User: The target is beta-phosphoglucomutase: MLEKYEQYQGFIFDMDGTLLDSMPEHLNAWEITAKKFGFPFSRDWLNGLGGMPSYKIVAEINREFDLQLDAQEIARFKMATFDEIATDIEIIDCTNKVLQAYAGKKPIAIGTGSQRILAERLLCLSGLFDKVDVLVSANEVEAHKPNPDTFLKAAKLLNLKPSACVVFEDTELGKKAAHAAKMDCYMVEGNKLVFYPYITND
The starting nanobody is: QWQLVESGGGLVQAGGSLRLSCTASGFTFSNNASGWYRQTAGNEREWVAFIFSDGSIEYADSVKGRFTISRDNAKNTVYLQMNSLKPEDTAVYYCAARNRETGRFSWGQGTPVTVSS

The two are predicted to dock like this:
């Protein structure tokens, strides 16, 4: 099972939908927010924006529906709603098995589109906070997924080349970010990890 | 270099109280997530109480209502006030912090706490 990961020197995990089964509650919080502020809600469309910080998701909503919503106000309301409604968020088993196998043995980082406060809180409450060597949140980069910046910063802080690292993700934006960082990616699909190697297009 | 030094551990009878301290050098606690973990022999470390980078506080369910975390910025010290102690609280208690500039976690060496029945 773990032999395929032994080639990597460092492990970089996304958080929401990858280590924590939090995406349903994020989407529920967006639905409540949409009703409150009167903008269209599509679960599938918003799920496709996974990997972006909430305020950038509001910018996408504004562009898609020709609106002028206050990104910071909406993001704040959505995050407060998430904190209120999100209970019993479970750890995702397939990625947790890899994380637990290498915690304390090889460098582990989190690279998330969530903002610092939420990422710290969720990692602590789930019991993963002490298993992670580096956390790169939305606050620590200017360009977010699908840009490579989150994962490149994670590798840099682990003192590793991108080619020595592997990314675990659950979203198309996250896979694109991993490949833009020149890293192999394992995607959470159902209860399994599916391999998507970085392929050079020289 | 960050250093975290715990103190205040020791032997206490069940139902008693103990106050742990963690003093930091090389950074300040205000703006950095910091808190306490504990570990019994042969088990994984578990979190106990944490102050996050925005100042908000969370407790593990097993200690809610009995333990209080606080911070004194003038002394650059984080405290854990442990009341109504139980034998199950016997562990080595570790101070931990996340450096917001590098994202790295730092750990103290630990302070043993023994709660006798």
């Amino acid at each position: 099972m773990l032999e395929k990961y032994e080639q990597y020197q460092g492990f970089i995990f996304d958080m929401d939908g990858t280590l924590l089964d939090s995406m349903p509650e994020h989407l529920n919080a967006w639905e409540i927010t949409a009703k409150k502020f009167g903008f269209p809600f599509s679960r599938d469309w918003l799920n496709g924006l996974g990997g972006m910080p909430s305020y950038k998701i509001v910018a996408e909503i504004n562009r898609e529906f020709d609106l002028q919503l206050d990104a910071q106000e909406i993001a704040r309301f959505k995050m407060a709603t998430f904190d209120e409604i999100a209970t019993d968020i479970e750890i995702i088993d397939c990625t947790n098995k890899v994380l637990q196998a290498y915690a304390g043995k090889k460098p582990i980082a989190i690279g998330t589109g969530s903002q610092r406060i939420l990422a710290e809180r969720l990692l602590c409450l789930s019991g993963l906070f002490d298993k992670v060597d580096v956390l790169v949140s939305a606050n620590e980069v200017e360009a977010h997924k699908p840009n490579p910046d989150t994962f490149l910063k994670a590798a840099k802080l682990l003192n590793l080349k991108p080619s020595a690292c592997v990314v675990f993700e659950d979203t198309e934006l996250g896979k694109k970010a991993a490949h833009a960082a020149k890293m192999d990616c394992y995607m959470v699909e159902g209860n399994k990890l599916v391999f998507y190697p970085y392929i050079t297009n020289d | 270099q960050w250093q975290l030094v715990e103190s205040g551990g020791g032997l206490v009878q069940a139902g008693g109280s103990l106050r742990l301290s963690c003093t930091a050098s090389g950074f300040t606690f205000s703006n950095n997530a910091s808190g306490w973990y504990r570990q019994t022999a042969g088990n994984e470390r578990e979190w106990v109480a944490f102050i996050f980078s925005d100042g908000s506080i969370e407790y593990a369910d097993s200690v809610k209502g009995r333990f209080t975390i606080s911070r004194d910025n003038a002394k650059n010290t984080v405290y854990l006030q442990m009341n109504s102690l139980k034998p199950e609280d016997t562990a080595v208690y570790y101070c931990a912090a996340r450096n917001r500039e590098t994202g790295r976690f730092s750990w103290g060496q630990g302070t043993p706490v023994t709660v006798s029945s």
Where do they meet?

Expert: The nanobody covers a helical stretch from Arg116 to Leu125, the segment from Phe129 to Leu135, and Leu157. Numbering is sequential along each chain, with no antibody scheme. Every residue named here from 116 upward is the target's, and lower numbers are the binder's. All structures and outcomes are predictions, with no measurements behind them.

User: Does G103A reduce the binder's predicted affinity?

Expert: No, predicted affinity seems steady, so the starting design remains the current lead. This CDR3 position makes a backbone hydrogen bond with target Leu135, which alanine preserves.

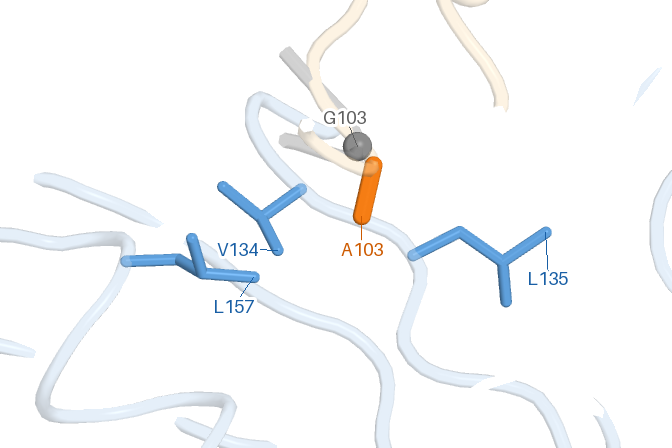
G103A near Val134, Leu135 and Leu157, with the old side chain gray, the new one orange and target residues blue. These views use one predicted model apiece and draw its polar contacts as dashes; the discussion ignores those that don't recur across predictions.

User: T102V: keep or toss?

Expert: Either, as predicted binding is unaffected; the lead keeps threonine. Thr102 in CDR3 only grazes Leu157. The valine design's pose is uncertain, so its contacts can't be read.

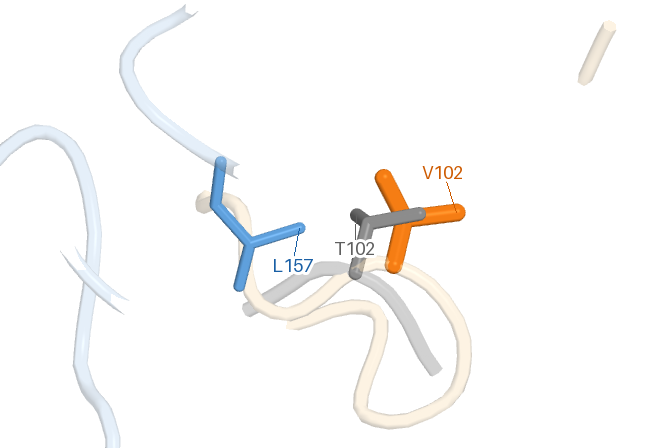
T102V beside target Leu157.

User: What's the verdict on F52L?

Expert: Favourable: predicted binding improves, making this the current lead. Phe52 in CDR2 lies against Glu120, Arg121 and Cys124, while leucine keeps only Arg121. Binder Ala33 now reaches Phe129, and Arg98 trades its Glu120 salt bridge and Leu135 hydrogen bond for bonds to the Phe129 and Val132 backbones. The smaller side chain may let the interface resettle.

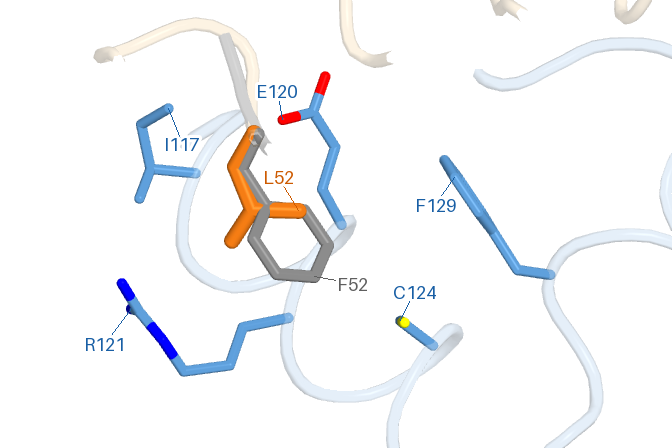
F52L among target Glu120, Arg121 and Cys124.

User: Do A33I, L52A, S53E and R100S together weaken predicted binding?

Expert: Yes, this is a weaker binder in the model, so none is kept. Glu53 forms a salt bridge with Arg116 but gives up serine's hydrogen bonds to Glu120. Ala52 loses Arg121, Ile33 shifts from Phe129 to Glu120, and Ser100 still touches Arg116. No single swap can be blamed.

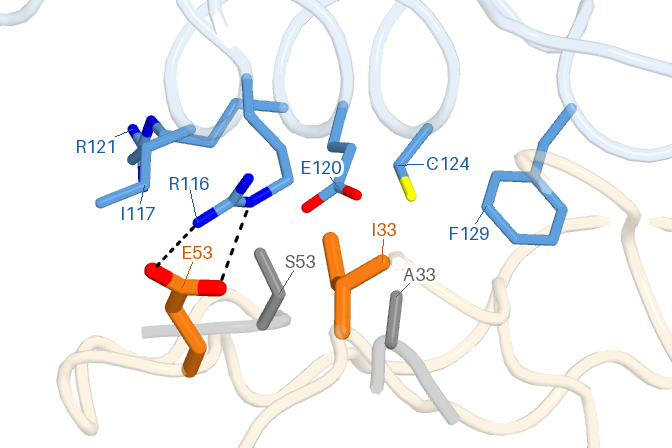
A33I and S53E near target Arg116, Glu120 and Phe129.

User: Does F50Y reduce predicted affinity?

Expert: Yes, predicted affinity seems to decrease, so Phe50 stays in CDR2. Both rings rest on Cys124 and Phe129. Tyrosine's polar hydroxyl may suit that nonpolar patch poorly.

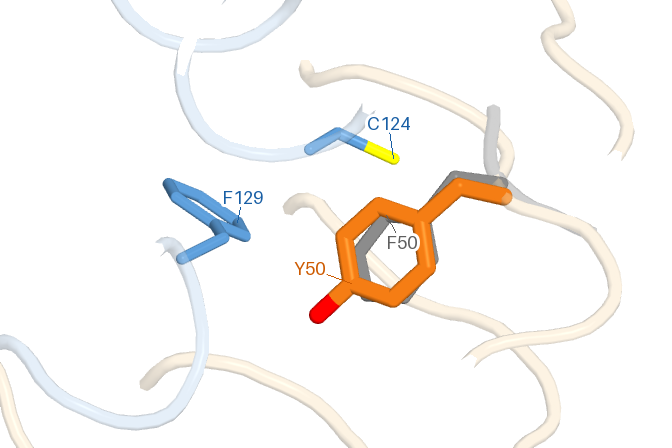
F50Y beside target Cys124 and Phe129.

User: F105L: keep or toss, binding-wise?

Expert: Either. Modelled binding is unaffected, and the lead keeps Phe105. Both side chains contact Phe129 and Asp130, suggesting that this CDR3 position doesn't need an aromatic ring.

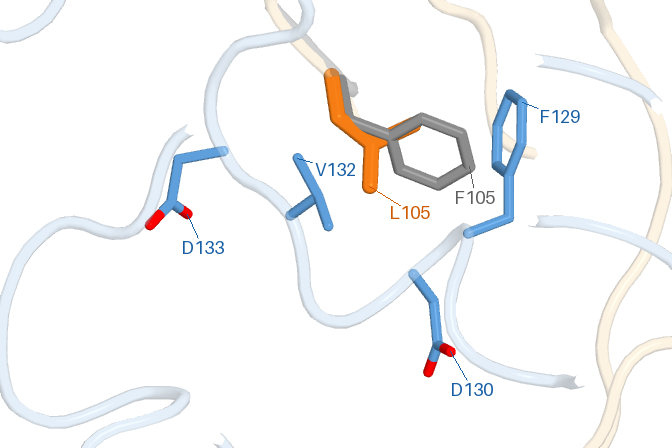
F105L near target Phe129 and Asp130.

User: What's the verdict on N31G?

Expert: Favourable: computed binding improves, and Gly31 joins the current lead. Neither residue at this CDR1 position touches the target consistently, so the contacts don't explain the gain.

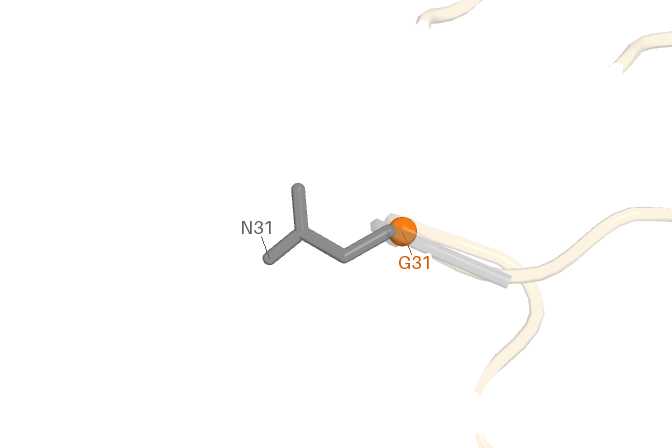
N31G, with no target residue close enough to draw.

User: Is S53Y expected to make a weaker binder?

Expert: Yes, far weaker by prediction, so Ser53 stays. It hydrogen-bonds to Glu120 through both backbone and side chain. Tyrosine may be too bulky for that arrangement, though this design has no reliable pose to check.

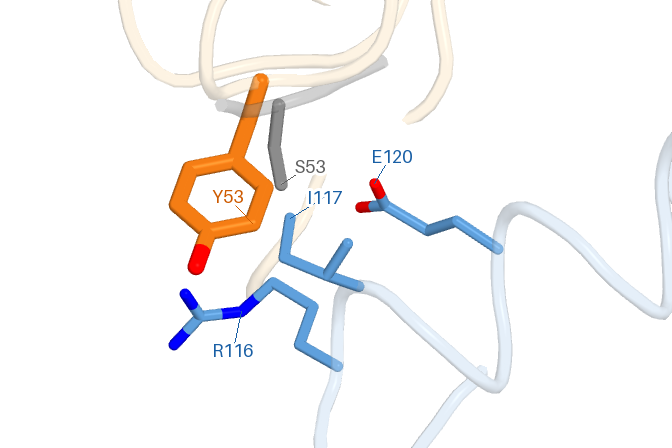
S53Y laid onto the earlier design's pose, near target Arg116, Ile117 and Glu120.

User: Does R100W reduce predicted affinity?

Expert: No, predicted affinity seems to increase, and this becomes the current lead. Arg100 in CDR3 holds a positive charge beside the target's positive Arg116. Tryptophan spreads across Arg116, Glu120, Leu135, Ser137 and Glu140, and hydrogen-bonds to Glu120. Less repulsion and broader packing probably both help.

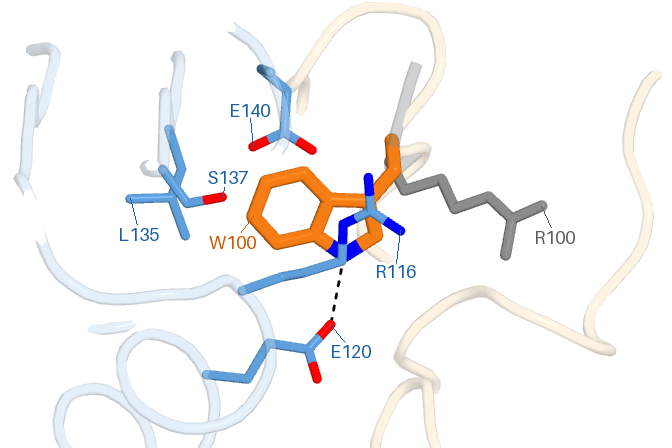
R100W among target Arg116, Glu120, Leu135, Ser137 and Glu140.

User: F105N: keep or toss?

Expert: Toss; predicted binding worsens. Asparagine still touches Phe129 and bonds to its backbone, but loses the Asp130 contact and the backbone bond with Asp133. Since leucine is tolerated, a nonpolar side chain seems to be what matters.

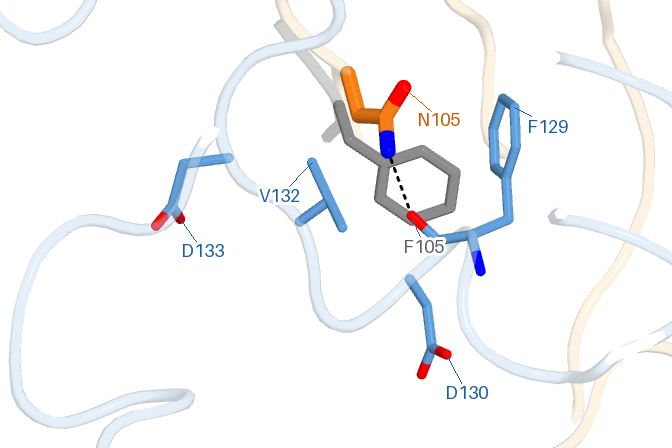
F105N near target Phe129, Asp130 and Asp133.

User: What's the verdict on F50V, W100K, G103V and R104W together?

Expert: Unfavourable, with far weaker predicted binding, so the lead stands. Val50 loses Phe129, and Lys100 merely brushes Arg116 in place of tryptophan's broad contact. Val103 meets Val134 and Leu157 but drops the Leu135 backbone bond. Trp104 touches Asp133, giving up Val134 and a bond to Leu157. Their separate costs are unknown.

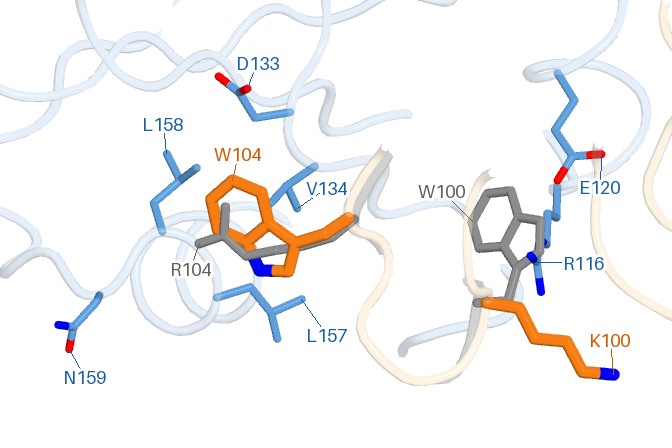
W100K and R104W near target Arg116, Glu120, Asp133 and Leu157.

User: Do A33P, N99S, G103A and F105L together weaken predicted binding?

Expert: Not weaker; stronger, in fact, by prediction, and all four enter the current lead. Pro33 keeps Phe129 but leaves Glu120, Ala103 loses the Leu135 bond, and Leu105 retains only Asp130. Position 99 has no lasting contact either way. Meanwhile, Trp100 shifts from Arg116 and Ser137 toward Phe129 and Asp133, and Arg98 gains a bond to the Asp133 backbone. That repositioning may explain the gain, but no one swap earns the credit.

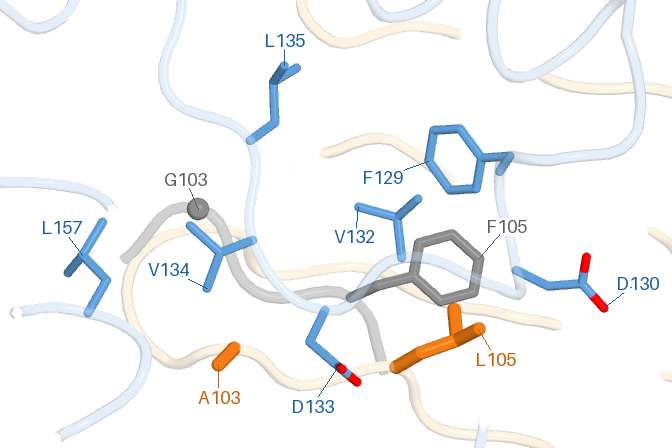
F105L and G103A near target Phe129, Asp130, Asp133 and Leu135.

User: Does W100R reduce predicted affinity?

Expert: Yes, predicted affinity seems to fall sharply, so Trp100 stays. Arginine gives up the Glu120 hydrogen bond and the packing from Phe129 to Leu135, and sits by like-charged Arg116 again. This supports tryptophan's importance in the altered loop too.

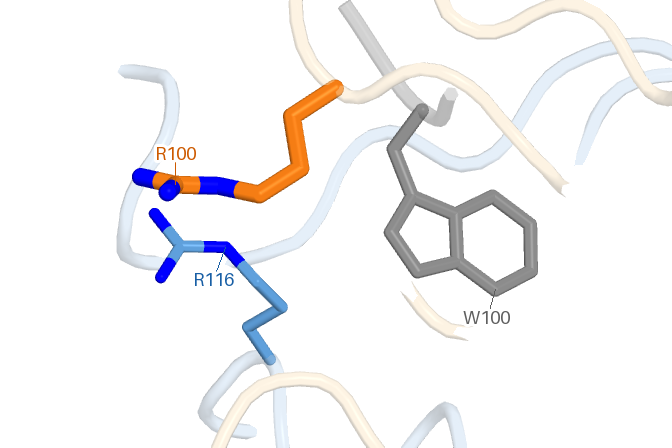
W100R near target Arg116, with the old binder laid onto the new pose.

User: D54R: keep or toss?

Expert: Toss; modelled binding worsens greatly. Both residues touch Ile117 from CDR2, so direct contacts don't explain it. Reversing the charge near the helix carrying Arg116 and Arg121 may cause repulsion.

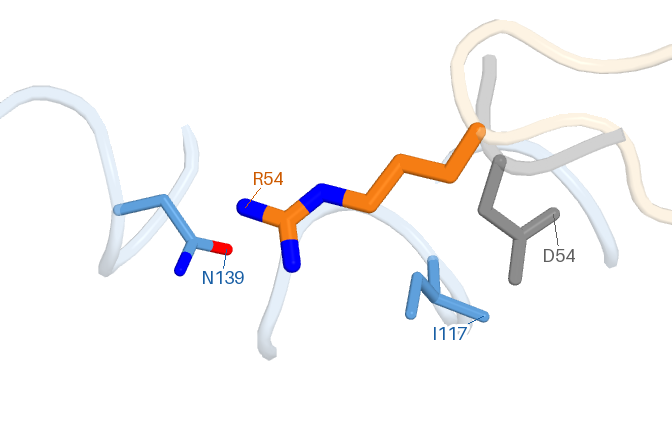
D54R near target Ile117 and Asn139.

User: What's the verdict on E58Y?

Expert: Unfavourable, with much weaker predicted binding, so Glu58 stays in CDR2. Tyrosine hydrogen-bonds to Arg121 and reaches Leu125, which apparently cannot replace glutamate's salt bridge to Arg121. Binder Trp47 and Arg98 also lose bonds to the target's backbone.

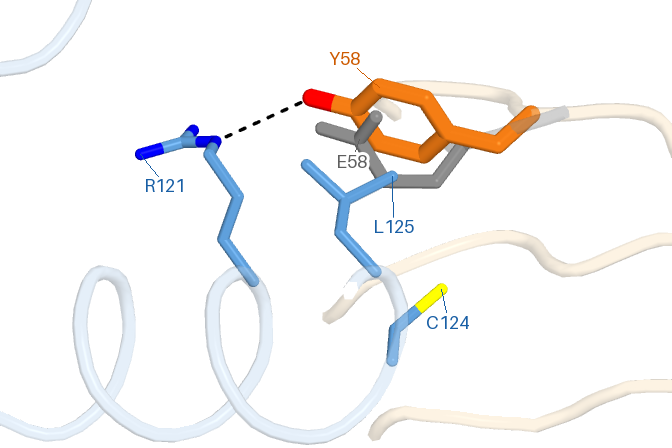
E58Y beside target Arg121, Cys124 and Leu125.

User: Is W100P expected to make a weaker binder?

Expert: Yes, a far weaker one in the model, and the lead is unchanged. Proline makes no stable target contact. It has neither tryptophan's broad face nor a hydrogen-bond donor for Glu120, which probably accounts for the loss.

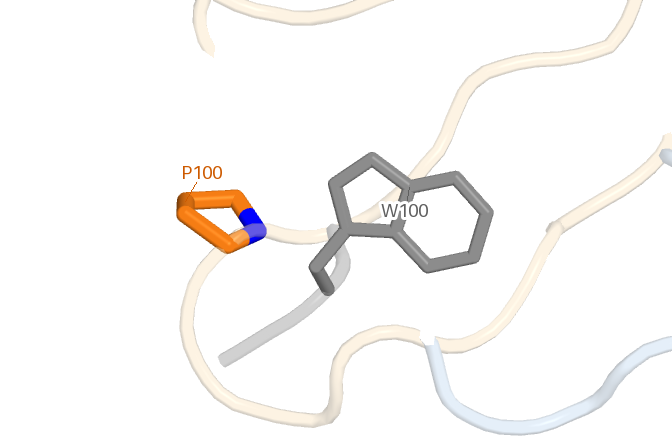
W100P, with the old binder laid onto the new pose and no target residue close enough to draw.

User: Do P33A, L52R, E58T and R98K together reduce predicted affinity?

Expert: Yes, predicted affinity seems to drop steeply, so none is kept. Thr58 loses the Arg121 salt bridge, and Lys98 lacks arginine's bonds to the target's backbone. Arg52 bonds to the Ile117 backbone but puts positive charge against Arg121, while Ala33 moves from Phe129 to Glu120. Any of these could contribute.

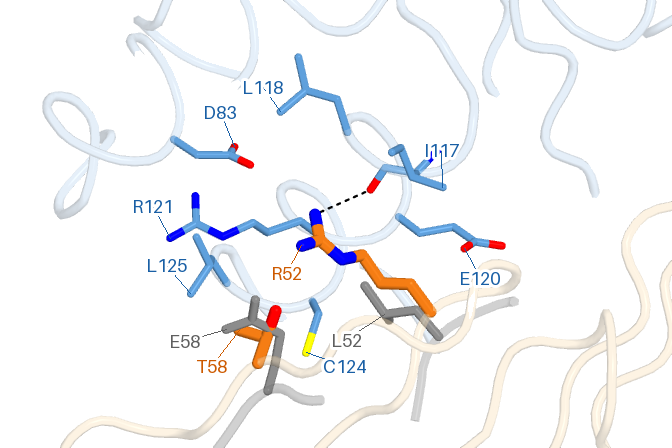
L52R and E58T near target Ile117, Glu120 and Arg121.

User: Which design is best overall?

Expert: The one carrying N31G, A33P, F52L, N99S, R100W, G103A and F105L. Its predicted binding is far better than the starting design's, and its interface is modelled with confidence.
Its sequence is: QWQLVESGGGLVQAGGSLRLSCTASGFTFSGNPSGWYRQTAGNEREWVAFILSDGSIEYADSVKGRFTISRDNAKNTVYLQMNSLKPEDTAVYYCAARSWETARLSWGQGTPVTVSS

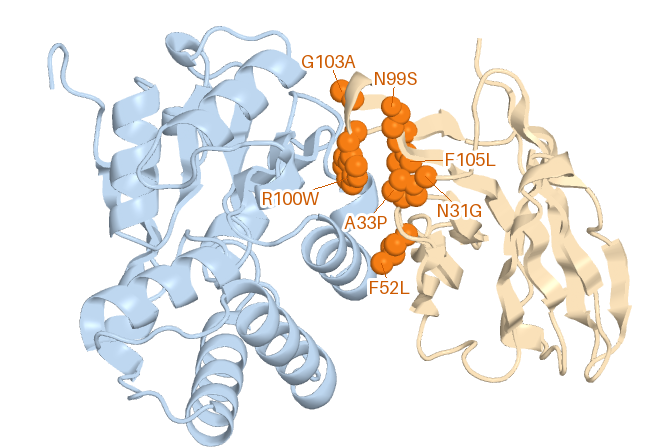
The final complex, with the target pale blue, the binder pale orange and side chains that differ from the start as orange spheres.

User: What does this target want from a binder?

Expert: In CDR3, the predictions favour tryptophan at 100, bonding to Glu120 and covering Phe129 and Asp133 to Leu135, along with nonpolar leucine or phenylalanine at 105. Arg98 bonds to the backbones of Phe129, Val132 and Asp133, though it is never swapped alone.

Against the target helix, they favour Phe50, a medium-sized Leu52, a small hydrogen-bonding Ser53, and acidic Asp54 and Glu58, the latter paired with Arg121. Gly31 helps for unclear reasons, while Pro33 and Ser99 have support only within a group of swaps. Framework Tyr37, Glu44, Trp47 and Trp107 also make contacts but remain untested.

The predictions argue against arginine at 54 or 100, proline at 100, tyrosine at 50, 53 or 58, and asparagine at 105. More broadly, they favour keeping positive charge away from the target's Arg116 and Arg121, and nonpolar side chains around its Phe129.